# Side-chain substitutions in a minibinder against an Acetobacter thioredoxin domain-containing protein

The site on this Acetobacter thioredoxin domain-containing protein posed a problem of mixed chemistry. Tryptophan, leucine and other nonpolar side chains lay among acidic and basic ones, across short helices and loops. A 76-residue minibinder had to cover the nonpolar surface without burying charges that lacked partners. All structures and outcomes here were computed, and no affinity was measured.

Target sequence: MAALAGRKPLRAATVDDAPVAPWQIAVHAPQILPTLTFTDSSGDERDLISFRGQPAILHLWATWCGPCVTELPALAALAPSLQKSGIVVIPVAVDHLGPQKVPPFLARLNLRDFTSFYDTRAGISAALEEQSLPFTLLLNHDMQEVGRHAGPVRWDDPDAVASLRRLLA

Starting binder sequence: MRKVSIFVIYKNIVVILYKDGDIEEREFLNEEFAKDFVAYLIDMIRGMGRNDVIKITTDSLEEAKRIVEEYEKKHQ

In silico complex, binder last:
């Protein structure tokens, strides 16, 4: 038992938190968010508010985040069904060199059809004061926050689309 | 939201001292990922208006823990 463990609790990194089902994501009354910006694959800046008109899911992830990568295939598989159902999926990679690192990383995972936005200076995380990854923000059609979850989600749950539509109704 | 005082990087392991005195160890697949994690958090902390976080790279895990303990004692 090391001296650090004997003086104060030492917690391991949270790499195996059990994912929640989509209906378990905590929801609340709409809250106005600070300005959130990120860049697309061409380097053009986007403001979250430009997505208003449909409910959305903002999803922060990184290539160096084990739980993010573990759930990524399920999220990538779910995203087209959500988009057909009127829910915009906005994945945002927070890797420092995201535009350079993320596309070849996705290719190595056979996820070439999955695309991400980028926040290479952690501006979203700073604005939300949220360091955890993966991180999911549920947004109504006005881009107001109606729920959030720090940690993985079971995106492959057979009721995922129906549940998210109900939460974002 | 927890305020970090110091990151110490040893290979693929990051030792984190928080301002409340808690210490956390995180292990990554490799050293590049550990450094990327620290860069993300430093960028976030600076974006929140803080510039008082220290980053150290060291050659051993024992040295990393010693550095954290010495810093905690000096800055209680």
């Amino acid at each position: 038992m090391a001296a650090l463990a004997g003086r104060k609790p030492l917690r391991a990194a949270t790499v195996d938190d059990a994912p929640v089902a989509p209906w378990q994501i905590a929801v609340h009354a709409p809250q106005i968010l600070p300005t959130l910006t990120f860049t697309d694959s061409s380097g053009d800046e986007r403001d979250l508010i430009s997505f208003r008109g449909q409910p959305a899911i903002l999803h922060l992830w990184a290539t160096w985040c084990g739980p993010c990568v573990t759930e990524l295939p399920a999220l990538a598989a779910l995203a087209p069904s959500l988009q057909k159902s009127g829910i915009v999926v906005i994945p945002v990679a927070v890797d420092h060199l995201g535009p350079q690192k993320v596309p070849p990383f996705l290719a190595r995972l056979n996820l070439r059809d999955f695309t991400s936005f980028y926040d290479t200076r952690a501006g979203i995380s700073a604005a939300l004061e949220e360091q955890s990854l993966p991180f999911t923000l549920l947004l109504n059609h006005d881009m107001q926050e109606v729920g959030r979850h720090a940690g993985p989600v079971r995106w492959d749950d057979p009721d995922a689309v129906a549940s998210l539509r109900r939460l974002l109704a | 939201m927890r305020k970090v005082s110091i990151f110490v990087i040893y290979k693929n392991i990051v030792v984190i001292l928080y301002k409340d005195g808690d210490i956390e160890e995180r292990e990554f697949l490799n050293e590049e990922f550990a450094k990327d994690f620290v860069a993300y958090l430093i960028d976030m902390i600076r974006g929140m208006g803080r510039n008082d976080v220290i980053k150290i790279t060291t050659d051993s895990l024992e040295e990393a823990k010693r550095i954290v303990e010495e810093y905690e004692k000096k800055h209680q």

In the starting model, binder helix 1 placed F33, D36, F37 and Y40 against target W64, while binder I23 and K65 touched target L4. Each step was compared with the baseline, the best design up to that point. Below, target residues are labelled as such, and all others belong to the binder.

## Step 1: D to L at position 43, E to L at position 72

The prediction was essentially unchanged, and the baseline stayed. In helix 1, D43 had hydrogen-bonded to target H96 and formed a salt bridge with target R121, whereas leucine simply packed against both. In helix 2, L72 gave up the salt bridge to target R7. These charge pairs may have contributed little, or the new packing may have compensated.

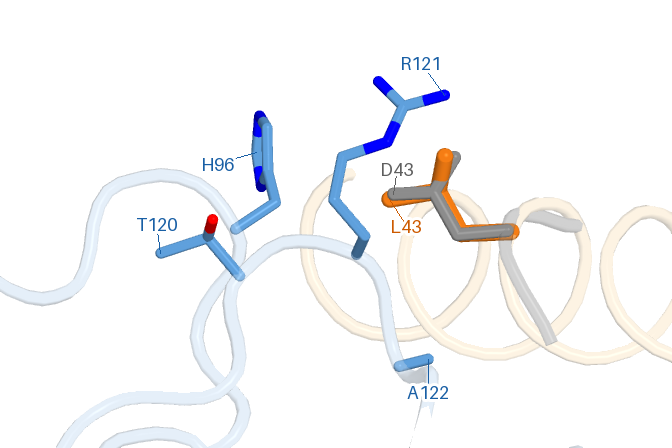
D to L at position 43 near target H96 and R121, with the old side chain gray, the new one orange and target residues blue. In every panel, a dashed line is a polar contact in that particular model; the text goes by what most predictions agree on, which may be fewer bonds.

## Step 2: E to D at position 25, L to Y at position 41

The calculation had no clear preference, so neither substitution was kept. Both original residues had only grazed the target. D25, in strand 3, touched target A3 and hydrogen-bonded to the backbone of target L4, while Y41, in helix 1, packed against and hydrogen-bonded to target Q131. Losses elsewhere, including the bond from Y40 to the target Q131 backbone, may have offset these gains.

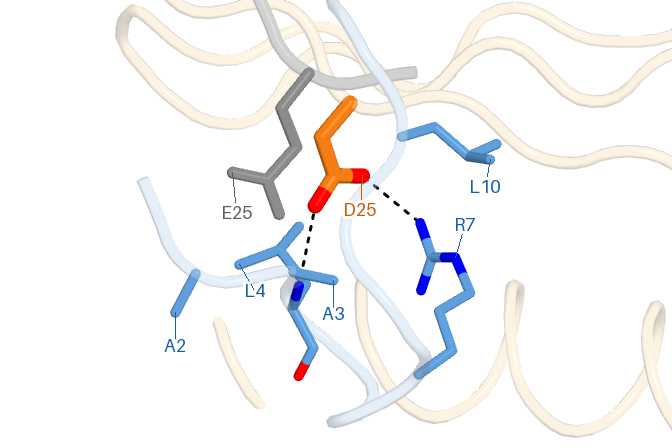
E to D at position 25, with target A3, L4 and L10.

## Step 3: E to D at position 25, L to K at position 41

Predicted affinity again stayed about level, leaving the baseline in place. D25 touched target A3, and K41 supplied a hydrogen bond to target Q131 that leucine could not. However, the binder shifted and M44 left target E129 and E130.

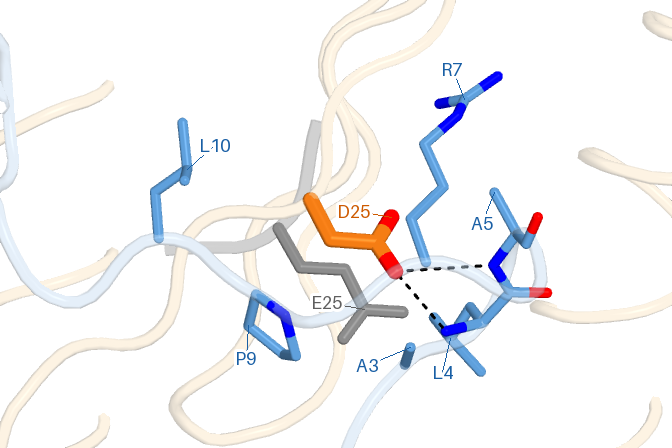
E to D at position 25, with target A3, L4 and P9.

## Step 4: R to S at position 2, F to L at position 37

This pair was disfavored by the calculation and dropped. Loop residue 2 lost only a faint contact with target Q131. L37 still met target W64, but leucine offers an indole ring less flat surface than phenylalanine does, a possible reason for the decline. The binder also moved, again separating M44 from target E129 and E130.

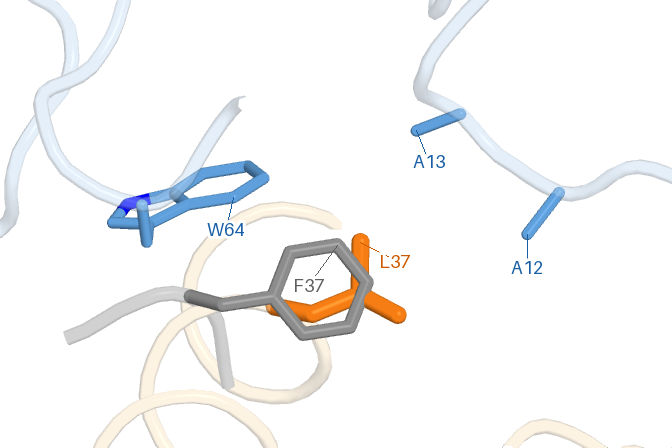
F to L at position 37 beside target W64.

## Step 5: M to V at position 1, E to P at position 25, F to K at position 33

The variant came out behind in the prediction and was discarded. V1 and P25 gained packing on target E129 and A5, respectively, but K33 replaced an aromatic ring with a charged chain against target W64. Proline also removed a backbone NH from strand 3. Either change could have contributed to the accompanying shift, in which D43 lost its salt bridge to target R121.

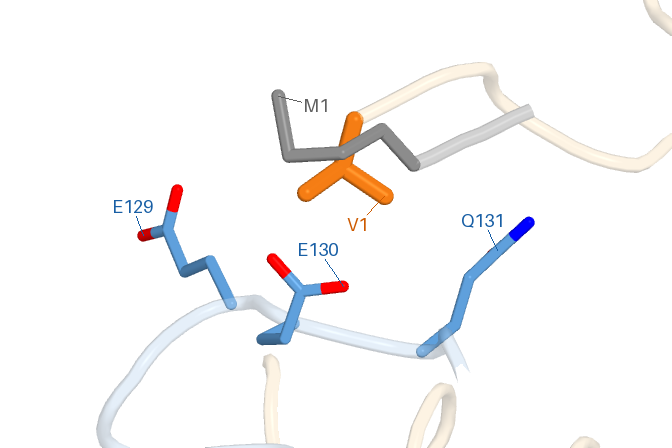
M to V at position 1, with target E129, E130 and Q131.

## Step 6: V to I at position 68, Y to Q at position 71

Predicted affinity was higher, and this design became the baseline. Neither helix 2 residue had made a stable contact before. The larger I68 reached target L4 and A5, a good match for a nonpolar side chain, while Q71 stayed off the interface. The binder repositioned so that Y10 packed on target L4, and E25 touched target A3 and hydrogen-bonded to the target L4 backbone. Better coverage of this segment was a plausible cause, although neither substitution was tested alone.

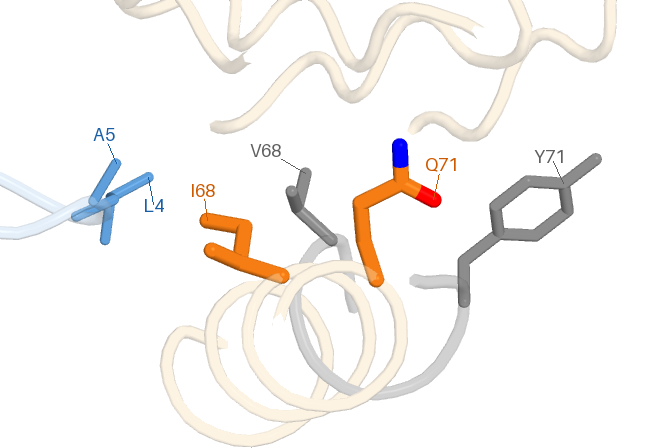
V to I at position 68 and Y to Q at position 71, with target L4 and A5.

## Step 7: E to A at position 27, M to V at position 44

The pair finished about even in the prediction and was not retained. Position 27, in strand 3, remained marginal to the interface. In helix 1, M44 had spanned target S125, A126 and E129 through Q131, whereas the shorter valine kept only target S125. Y40 and L41 now packed on target Q131, perhaps making up the difference.

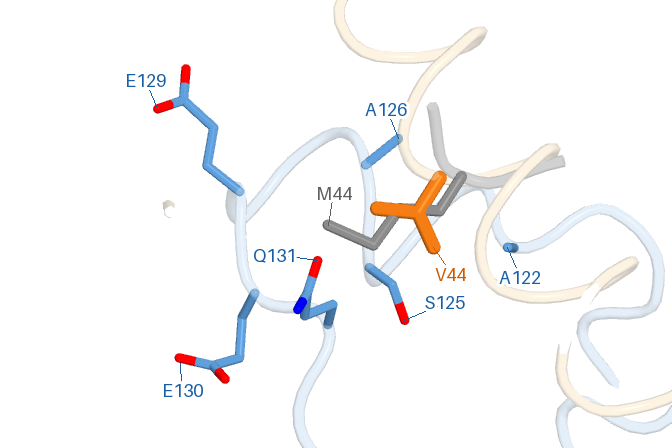
M to V at position 44, with target S125, A126 and E129 through Q131.

## Step 8: M to H at position 1, Y to R at position 10

Predicted affinity was far lower, and both substitutions were rejected. H1 lost a slight contact with target Q131. In strand 1, Y10 had packed on target L4, but the charged arginine found no stable partner. As the binder shifted, V15 and E25 also lost contacts with target L4. New interactions around target L10, R11 and T14 apparently could not replace that packing.

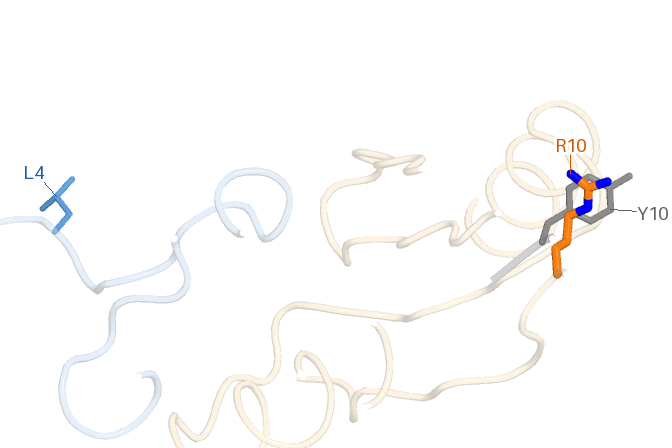
Y to R at position 10 near target L4.

## Step 9: E to D at position 24, D to P at position 43

The calculation strongly disfavored this variant, so the baseline stood. D24, in strand 3, gained packing on target L10. P43 still touched target R121 but lost the salt bridge, as well as the hydrogen bond to target H96. Leucine had been tolerated without those bonds in step 1, so proline's disruption of helix 1 was the likelier explanation.

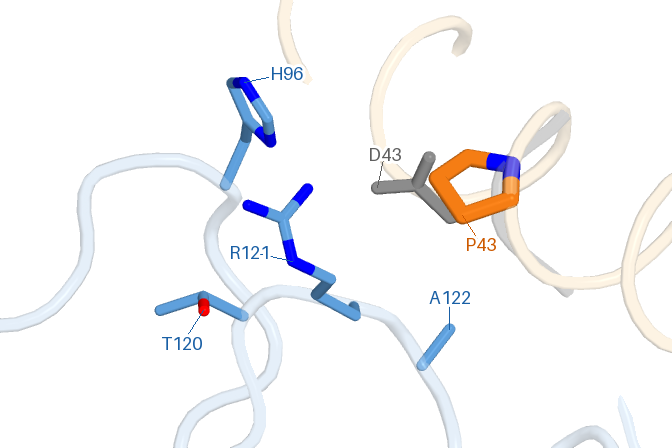
D to P at position 43, with target H96 and R121.

## Step 10: E to M at position 32, M to L at position 44

The design fell behind in the prediction and was set aside. E32, in helix 1, had formed a salt bridge with target K101, which neutral methionine hardly reached. L44 kept target S125 and Q131 but left target A126, E129 and E130. Since valine had been tolerated with even less reach, suspicion fell on the lost salt bridge, though leucine's shape could also have mattered.

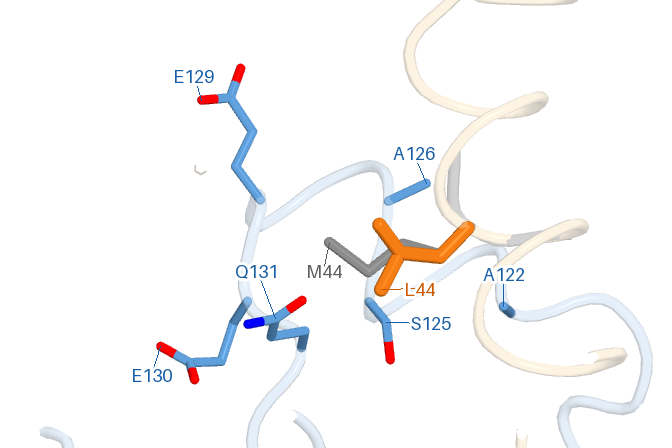
M to L at position 44, with target S125, A126 and Q131.

## Step 11: Y to Q at position 40, K to P at position 65

This variant came out far behind in the prediction, with no reliable binding arrangement, and was dropped. Y40 had packed among target W64, V94, A122, S125 and L133 while hydrogen-bonding to target S125 and the target Q131 backbone. Glutamine lacks the ring to fill such a space. Proline, replacing a lysine that touched target L4, could also have distorted helix 2.

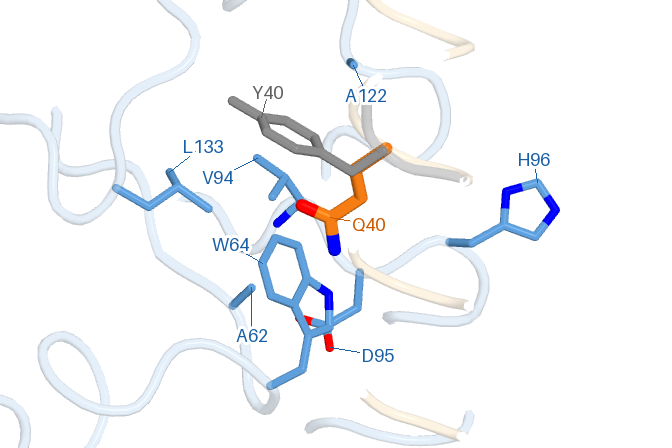
Y to Q at position 40, with the variant laid onto the earlier design's pose near target W64, V94 and L133.

## Step 12: E to Y at position 27, E to Y at position 72

Predicted affinity was lower, and the baseline was kept. The glutamates had only brushed the target, and neither tyrosine made a lasting contact. The cost may have been indirect: E25 lost its packing on target P9 and its backbone hydrogen bond with target L10, and L61 left target L4.

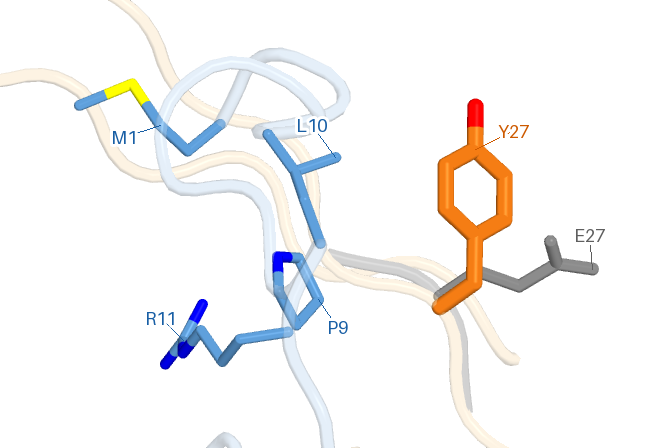
E to Y at position 27, with target P9, L10 and R11.

## Step 13: E to Q at position 25, F to V at position 33, L to D at position 41

The combination was heavily disfavored by the calculation, which could not place the binder confidently, and it was discarded. E25 had hydrogen-bonded to the backbones of target L4 and A5, and neutral glutamine is a weaker acceptor. V33 removed a ring from target W64, and D41 introduced an acid near target Q131, which follows target E129 and E130. Any of these could have been responsible.

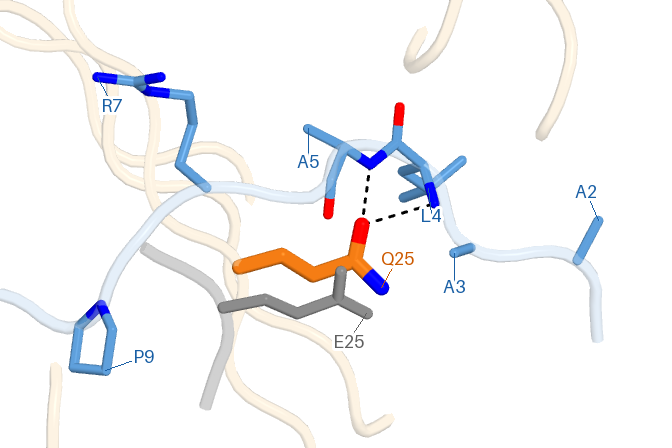
E to Q at position 25, with target A3, L4, A5 and P9.

## Step 14: L to R at position 41, K to E at position 65

The pair was favored by the calculation and carried forward. R41 turned a glancing contact with target Q131 into packing and a hydrogen bond, and its charge may have suited the nearby target glutamates. In helix 2, E65 touched target A5 where lysine had touched target L4. Some hydrogen bonds from E25 and D43 were lost. Tyrosine and lysine had also bonded to target Q131 without a net gain, so that bond alone did not explain the result.

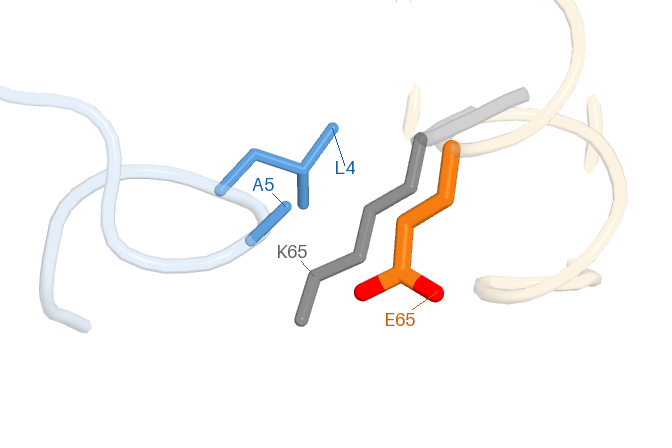
K to E at position 65, with target L4 and A5.

## Step 15: D to E at position 36, E to Y at position 72

Predicted affinity barely moved, and the baseline held. E36 preserved both the packing on target W64 and the salt bridge to target K101, while avoiding the close approach of D36 to the like-charged target D95. Y72 reduced a salt bridge with target R7 to a slight contact. The effects may have cancelled, or both may have been small.

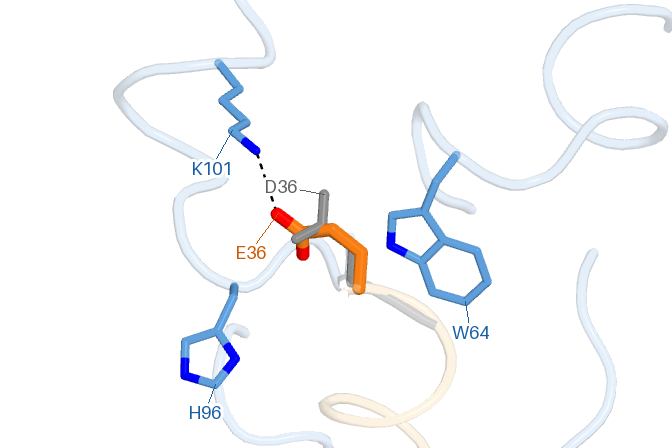
D to E at position 36, with target W64 and K101.

## Step 16: I to K at position 13, A to V at position 39, M to V at position 44

This design came out ahead in the prediction and became the baseline. K13, in strand 2, only brushed target L4. In helix 1, V39 packed against the ring of target H96, which alanine had scarcely reached. V44 again kept only target S125, while Y40 gained packing on target Q131. Because V44 had brought no net gain in step 7, V39 was a plausible contributor, though it was never tested alone.

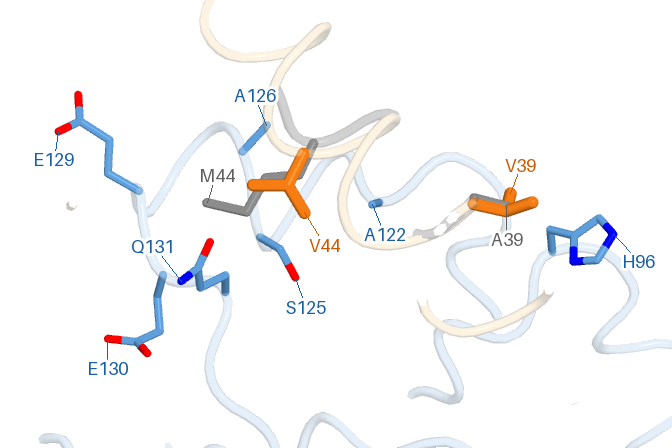
M to V at position 44 and A to V at position 39, with target H96, S125 and Q131.

## Step 17: I to D at position 23, E to D at position 25, F to Y at position 37

The calculation rated this variant about equal to the baseline, which was retained. Both strand 3 aspartates formed salt bridges with target R7, but position 25 gave up its packing on target L4. Y37 kept an aromatic ring against target W64. The added charge pairs may have done no more than replace the lost packing.

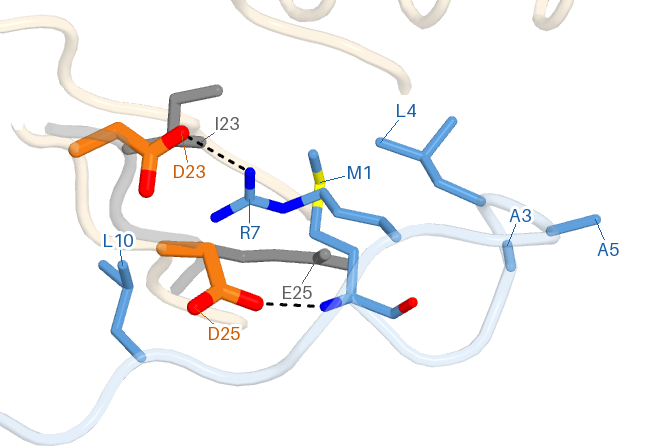
E to D at position 25 and I to D at position 23, with target L4 and R7.

## The final design and the preferences of the site

The best design was that of step 16, which carried K13, V39, R41, V44, E65, I68 and Q71. It came out far ahead of the start in the prediction, with a confidently modelled interface.

Final binder sequence: MRKVSIFVIYKNKVVILYKDGDIEEREFLNEEFAKDFVVYRIDVIRGMGRNDVIKITTDSLEEAERIIEEQEKKHQ

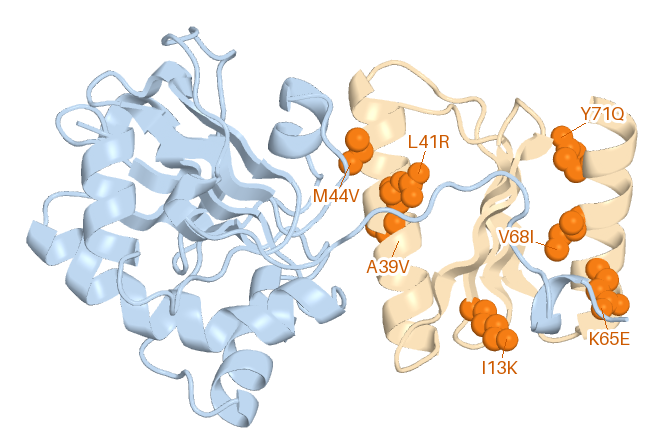
The whole final complex, with the target pale blue, the binder pale orange and side chains that differ from the start as orange spheres.

Because substitutions came in groups, the preferences at single positions remained inferences. The predictions favored a helix 1 with aromatic rings at 33 and 37 against target W64, and tyrosine at 40 for both packing and hydrogen bonding. They favored acids at 32 and 36 facing target K101, valine at 39 on target H96, and arginine at 41 on target Q131. A small nonpolar residue sufficed at 44.

At a second patch, the predictions favored covering target L4, as Y10, V15, E25 and L61 did in the final model, with E65 hydrogen-bonded to the target A3 backbone. Salt bridges to target R7 and R121 appeared more negotiable. The changes to avoid, judging by the disfavored variants, were proline within helices or strands, removal of the rings facing target W64 or L4, loss of the acid at 32, and bulky side chains that found no partner.